The starting design is a 73-residue minibinder that lays two helices across a mostly helical face of its target, a bacterial DUF1572 domain-containing protein.

Target: MTDNRQVADVFLQESIRAFQSMKKLADKSFSQTADVHFYETLDKESNSLEVLITHMHGNMLSRWTDFLTSDGEKEWRDRDGEFEAGTRSREDLIALWEAGWQVLLTTLASLTPEEVLSQVRIRGESHTVLQAIQRQVSHYGYHVGQIVMLCKHWSSLDWQTLSIARGESKLFKPTI

Starting design: SPVKLSLEEIPEVFERLLDKFEKEFKKPGGSTEKAIAALEKLSRFNEMAMMYWIALMMGGEGADDYDFSEFLN

A model of the two together, with the target as the first chain:
């Protein structure tokens, strides 16, 4: 009995640390990225930083609002709208980003060790709280990876553009 | 030689590691040490998979440095 509570507490702490760590990585990447690049895509089939932010925000609000008492896929979620280009400023996008993480982290901080094996529903299917949390660690880790990749790509391209304009293109070799 | 995972294999290994952790956690009379070790392995996998995916998306440079062999036992 006591051992299960200890494992649950470690699990909750490790999960919170994982989410905070990936958020910090994305925040650093955003801070190194010029505003214009939030709205650009690598090609017609890829998502911009804007889309990644709105998608993650929509998922976070849907999954974590009333987490223990309502389905993790809310009827009010507009998934299609998350993938459309909008008119939001960078400041508005960052506000969505922060609001989504706030709901998630507040929810996790409120969980007790006893709730880790309780059940939640996501699109009508039953999951343990443990599964629901860790599957989002994996899911958001994937999207944070996309964010980091895009930010590094745009930063590399900006440097290369400056070098070309000054006749210094041979001093920089792109890694992508 | 390093063991690599395809993009399709990453979710499969994740689910197996999650299942292992959940089973150790749920096991009546189970070992706290074993459950925490399974959790630590799952956490290492999640972090490594994220960095590996970044390397693959960046054109594969550095991807050869990732070895997933510890997660297949």
């Amino acid at each position: 009995m006591t051992d299960n509570r200890q494992v649950a507490d470690v699990f909750l702490q490790e999960s919170i640390r994982a989410f905070q760590s990936m958020k910090k990585l994305a925040d650093k990447s955003f801070s190194q990225t010029a505003d214009v690049h939030f709205y650009e895509t690598l090609d017609k089939e890829s998502n911009s930083l804007e889309v990644l932010i709105t998608h993650m925000h929509g998922n976070m609000l849907s999954r974590w609002t009333d987490f223990l008492t309502s389905d993790g896929e809310k009827e009010w979620r507009d998934r299609d709208g998350e993938f459309e280009a909008g008119t939001r400023s960078r400041e508005d996008l960052i506000a969505l980003w922060e609001a989504g993480w706030q709901v998630l982290l507040t929810t996790l901080a409120s969980l007790t060790p006893e709730e880790v094996l309780s059940q939640v529903r996501i699109r009508g299917e039953s999951h343990t709280v443990l599964q629901a949390i860790q599957r989002q660690v994996s899911h958001y880790g994937y999207h944070v990876g996309q964010i980091v990749m895009l930010c590094k790509h745009w930063s590399s391209l900006d440097w290369q553009t400056l070098s070309i304009a000054r006749g210094e293109s041979k001093l920089f070799k792109p890694t992508i | 030689s390093p063991v690599k995972l395809s993009l399709e294999e990453i979710p499969e290994v994740f689910e197996r590691l999650l299942d292992k952790f959940e089973k150790e956690f749920k096991k009546p009379g189970g070992s706290t040490e074993k459950a925490i070790a399974a959790l630590e392995k799952l956490s290492r996998f999640n972090e490594m998979a994220m960095m590996y995916w970044i390397a693959l998306m960046m054109g594969g440079e550095g991807a050869d440095d990732y070895d997933f062999s510890e997660f297949l036992n």

On the binder's first helix, F21 and F25 cover a hydrophobic patch around the target's V7 and L130, while F14, L18 and E22 meet a polar stretch that includes the target's Q131, Q134 and R135. The second helix runs from T32, hydrogen-bonded to the target's D3, to M58, against the target's M149 and K152. All structures and binding outcomes here are computed, not measured. Each design is compared with the best so far, called the template.

Q: How is the favourability of binding affected by F25Q, K26S and M50Q?

A: It is predicted to go down sharply. In the template, F25 nestles among the target's N4, V7, A8, V116, L117 and L130, while K26 and M50 touch the target's L117 and G141 respectively. The new design cannot be placed reliably, so its contacts are unknown. Losing a well-buried ring is a plausible cause, but the substitutions cannot be separated.

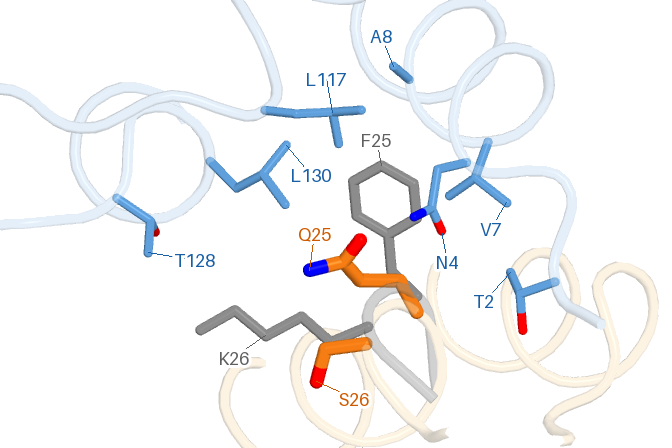
F25Q and K26S near the target's N4, V7, L117 and L130, with old side chains gray, new ones orange and target residues blue. Each close-up shows one of several predicted models, with close polar atoms joined by dashes; only those that persist from model to model count as bonds in the text.

Q: Do L18Y, A35S and M57H make the binder bind the target better?

A: No, it is expected to bind far worse. The template's L18 rests on the target's Q134 and R135, A35 on its V7, and M57 on its Q146 and M149. No trustworthy binding arrangement emerges afterwards. Adding polar groups to these nonpolar side chains may disrupt packing, though no single substitution can be blamed.

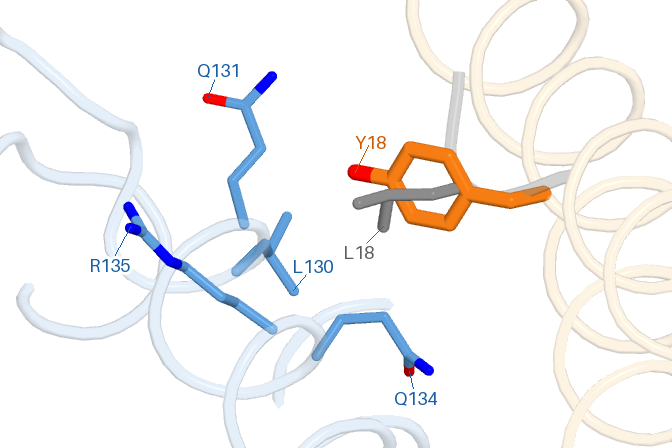
L18Y beside the target's L130, Q131, Q134 and R135.

Q: Is binding gained or reduced with L39A?

A: Greatly reduced, in the prediction. L39, on the second helix, packs against the target's V10 and F11, whereas alanine only grazes V10. The binder's I36 picks up contacts with the target's Q6, V7 and V10, but these apparently cannot replace leucine's reach into the hydrophobic patch.

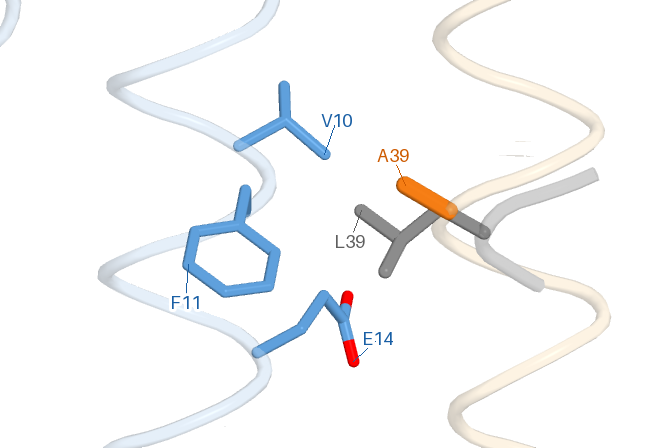
L39A facing the target's V10, F11 and E14.

Q: Evaluate W53Y: better binder, worse binder, or equivalent?

A: A worse binder, as modelled. Late in the second helix, either ring lies against the target's Y142, and the binder's M50 even adds a contact with the target's V144. The contacts do not explain the decline.

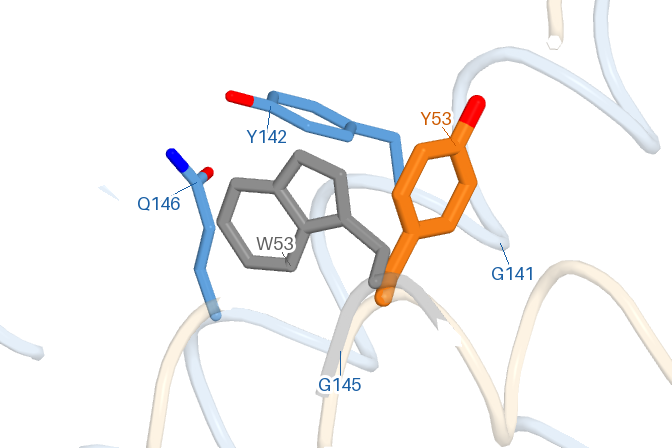
W53Y near the target's G141, Y142, G145 and Q146.

Q: What does I54Y do to the favourability of binding?

A: The computed favourability falls steeply. I54, on the second helix, fits against the target's G145 and V148, and with tyrosine the binder's placement becomes uncertain. Glycine lets a neighbouring helix approach closely, so there may be too little room for a long, rigid aromatic side chain.

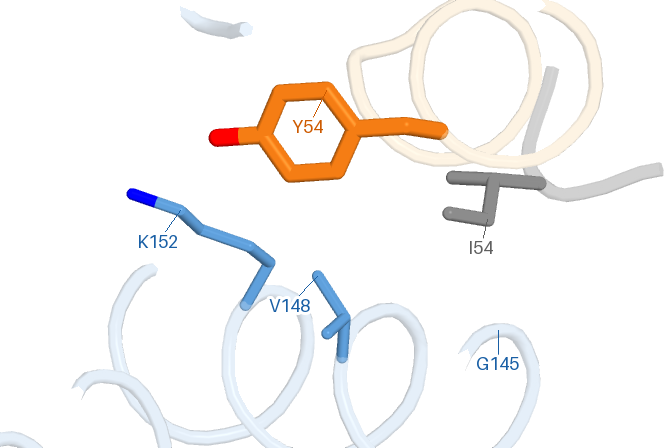
I54Y opposite the target's G145, V148 and K152.

Q: Does F14H make the binder bind the target better?

A: Yes, predicted binding goes up. On the first helix, phenylalanine lies against the target's polar Q134, R135 and S138. Histidine stays against Q134 and S138 and adds a hydrogen bond to Q134. A ring capable of hydrogen bonding probably suits this surface better, even though the binder's E15 loses its salt bridge to the target's R135. This design becomes the template.

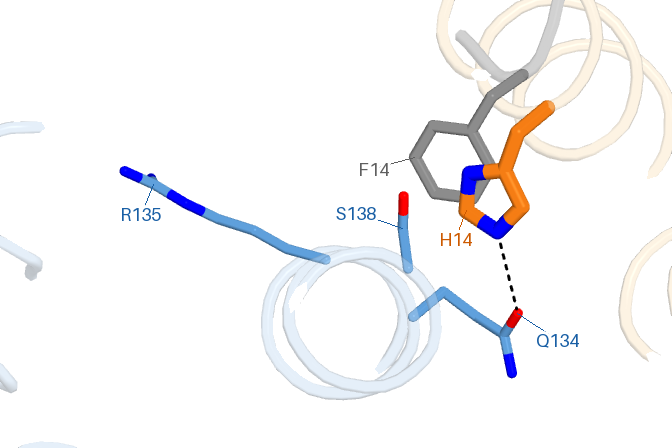
F14H beside the target's Q134, R135 and S138.

Q: Is binding gained or reduced with L42I?

A: Predicted binding is much reduced. L42 reaches from the second helix to the target's Q134, which isoleucine scarcely brushes. The two side chains are the same size, but isoleucine branches closer to the backbone, so shape seems to matter here.

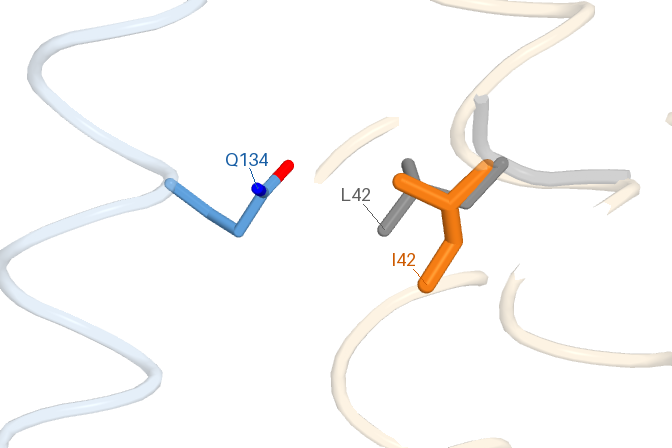
L42I next to the target's Q134.

Q: Evaluate E47D: better binder, worse binder, or equivalent?

A: A better binder, by prediction. E47, midway along the second helix, has no lasting contact with the target. Aspartate forms a salt bridge with the target's R17 and touches its I164. The charge is unchanged, so the shorter side chain presumably holds it in a more useful place. E47D joins F14H in the template.

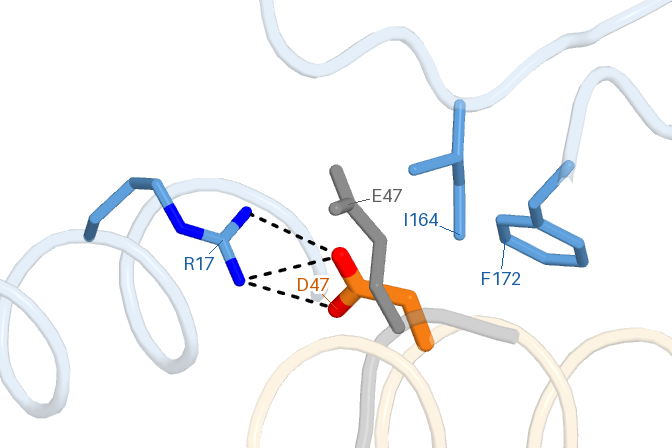
E47D with the target's R17, I164 and F172.

Q: How is the favourability of binding affected by F21H, E22R and E70K?

A: It is computed to go down. Histidine at 21 keeps the target's F11 and L130 but loses its V7. Arginine at 22 still lies along the target's L130 and Q131, without glutamate's hydrogen bonds to T128 and Q131. The binder's loop position 70 makes no stable contact either way. Poorer cover of the hydrophobic patch could be responsible, but this design isolates no cause.

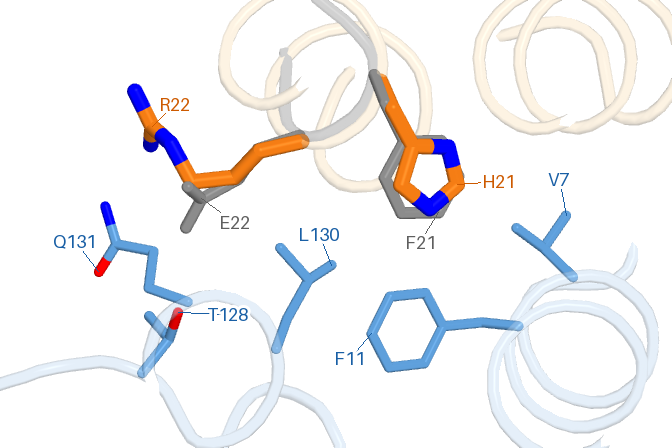
E22R and F21H near the target's V7, F11, T128, L130 and Q131.

Q: Does E22I make the binder hold the target better?

A: No, modelled binding stays about the same, and the template keeps E22. Isoleucine gives up the hydrogen bonds to the target's T128 and Q131 while preserving the packing against L130 and Q131. Those bonds may be worth little in competition with water, or nonpolar contact may make up for them.

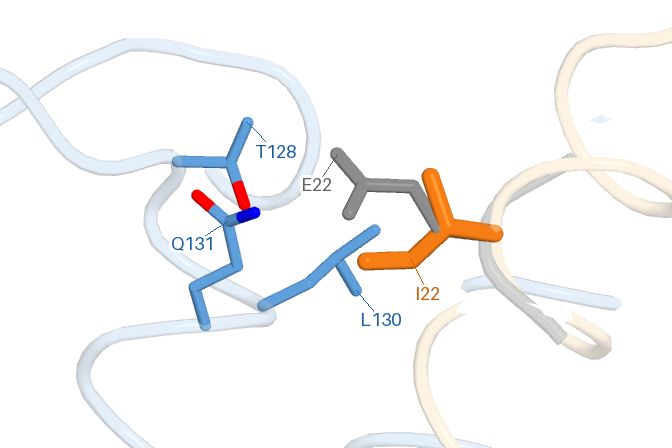
E22I beside the target's T128, L130 and Q131.

Q: Is binding gained or reduced with F25Y?

A: Neither; it is predicted to be essentially unchanged. Tyrosine occupies the same pocket and adds a hydrogen bond to the backbone of the target's N4. The ring seems to do the work, with the new bond perhaps only repaying the cost of taking a hydroxyl out of water. F25 stays.

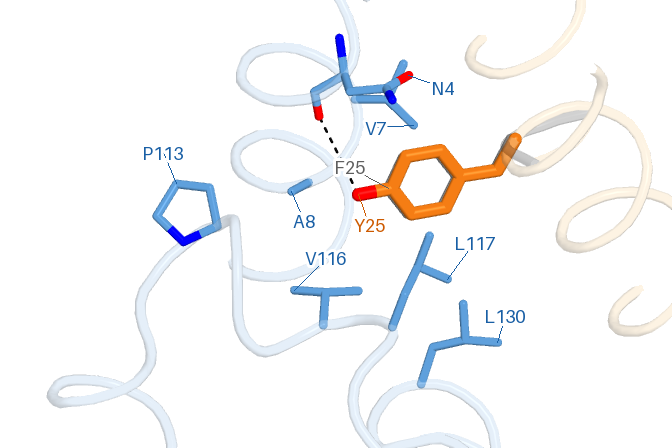
F25Y among the target's N4, V7, A8, V116, L117 and L130.

Q: Evaluate I36L, E40D and W53Y together: better binder, worse binder, or equivalent?

A: A better binder, as computed. All three lie on the second helix. I36 only skims the target's Q6, V7 and V10, whereas leucine settles against V7 and V10. Position 40 has no steady partner before or after, and Y53 touches the target's G141 as well as Y142. Since W53Y alone is unfavourable in an earlier template, leucine's packing is a tempting explanation, but it is never tested separately. All three substitutions enter the template.

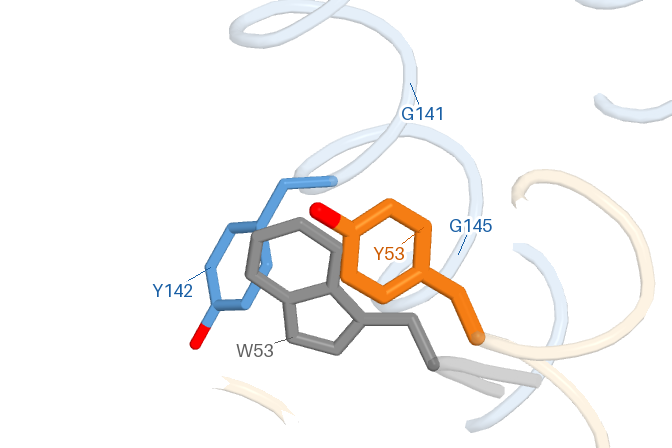
W53Y against the target's G141, Y142 and G145.

Q: How does the favourability of binding respond to G59N?

A: It is practically unaffected in the prediction. This position lies in the loop after the binder's second helix, where neither glycine nor asparagine engages the target consistently. The template keeps glycine.

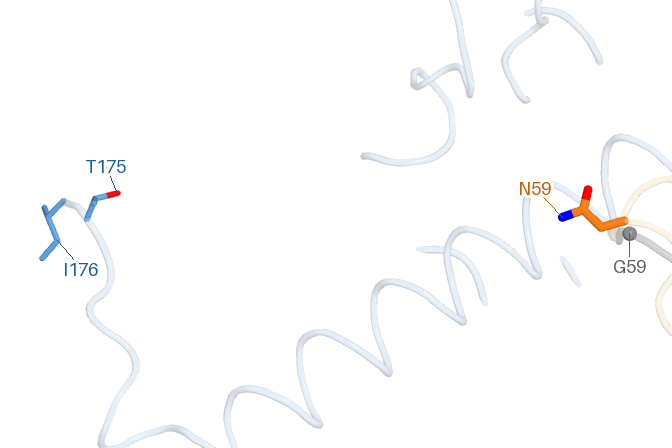
G59N with the target's T175 and I176.

Q: Does L18F make the binder bind the target better?

A: No, it is predicted to bind worse. Phenylalanine keeps leucine's contacts with the target's L130 and Q134 and adds Q131. However, the binder's H14 loses its packing against the target's Q134 and S138, and E22 slips off the target's L130. The larger ring may crowd its first-helix neighbours, a cost apparently not repaid by a new salt bridge from D47 to the target's R166.

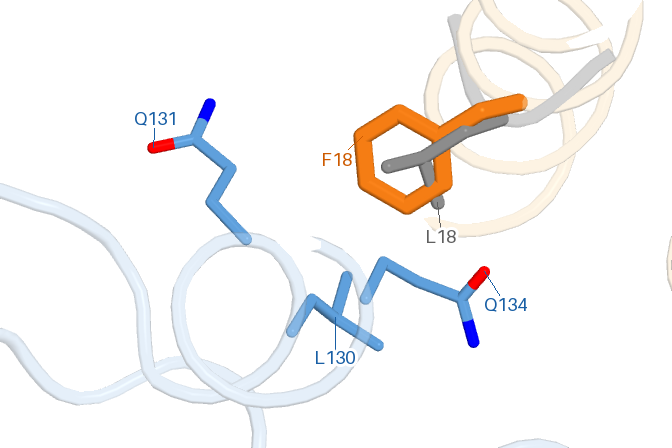
L18F beside the target's L130, Q131 and Q134.

Q: Is binding gained or reduced with L18V, L36I and M58A?

A: Neither; expected binding is about level, so the template stands. Valine at 18 keeps the target's Q134 but loses its L130, which the binder's F21 now touches. Isoleucine at 36 here reaches the target's V7 and V10 as leucine does, suggesting that the contact matters more than which of them supplies it. Alanine at 58 loses the target's K152 and hardly meets its M149. Each substitution may be harmless, or their effects may cancel.

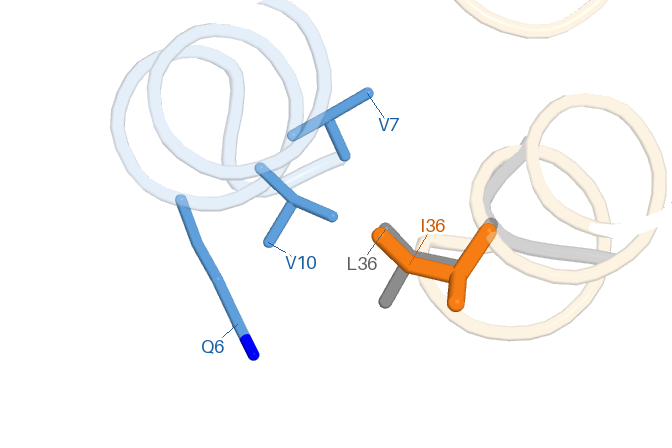
L36I near the target's Q6, V7 and V10.

The best design overall carries F14H, I36L, E40D, E47D and W53Y. It is predicted to bind far better than the starting design, with a confidently modelled interface.

Final design: SPVKLSLEEIPEVHERLLDKFEKEFKKPGGSTEKALAALDKLSRFNDMAMMYYIALMMGGEGADDYDFSEFLN

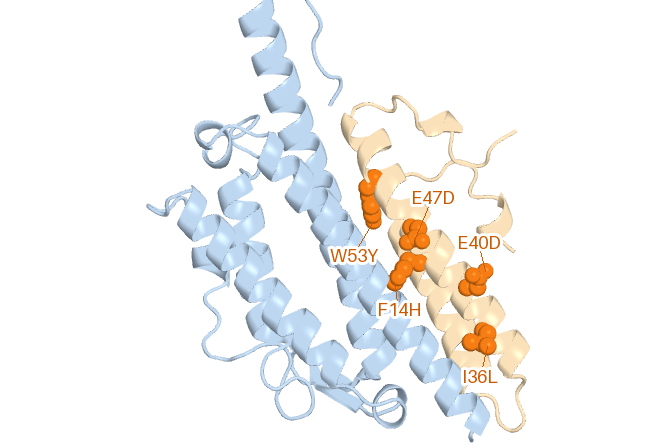
The whole final complex, with the target pale blue, the binder pale orange and side chains that differ from the start as orange spheres.

The predictions favour a binder that covers the target's hydrophobic patch around V7, V10, F11 and L130. That means phenylalanine or tyrosine at binder position 25, leucine at 39, leucine or isoleucine at 36, and probably phenylalanine at 21. Around the target's Q134, they favour hydrogen bonds from the binder's H14 and N46, flanked by leucine at 42 and a modest aliphatic side chain at 18. Aspartate at 47 pairs with the target's R17, while the binder's M50, Y53, I54 and M57 fit along the target helix bearing G141 and G145.

Binder positions 22 and 59, and perhaps 58, appear more forgiving. The predictions argue against trimming L39 to alanine, moving the branch of L42, placing bulky rings at 18 or 54, and making several nonpolar interface residues polar at once.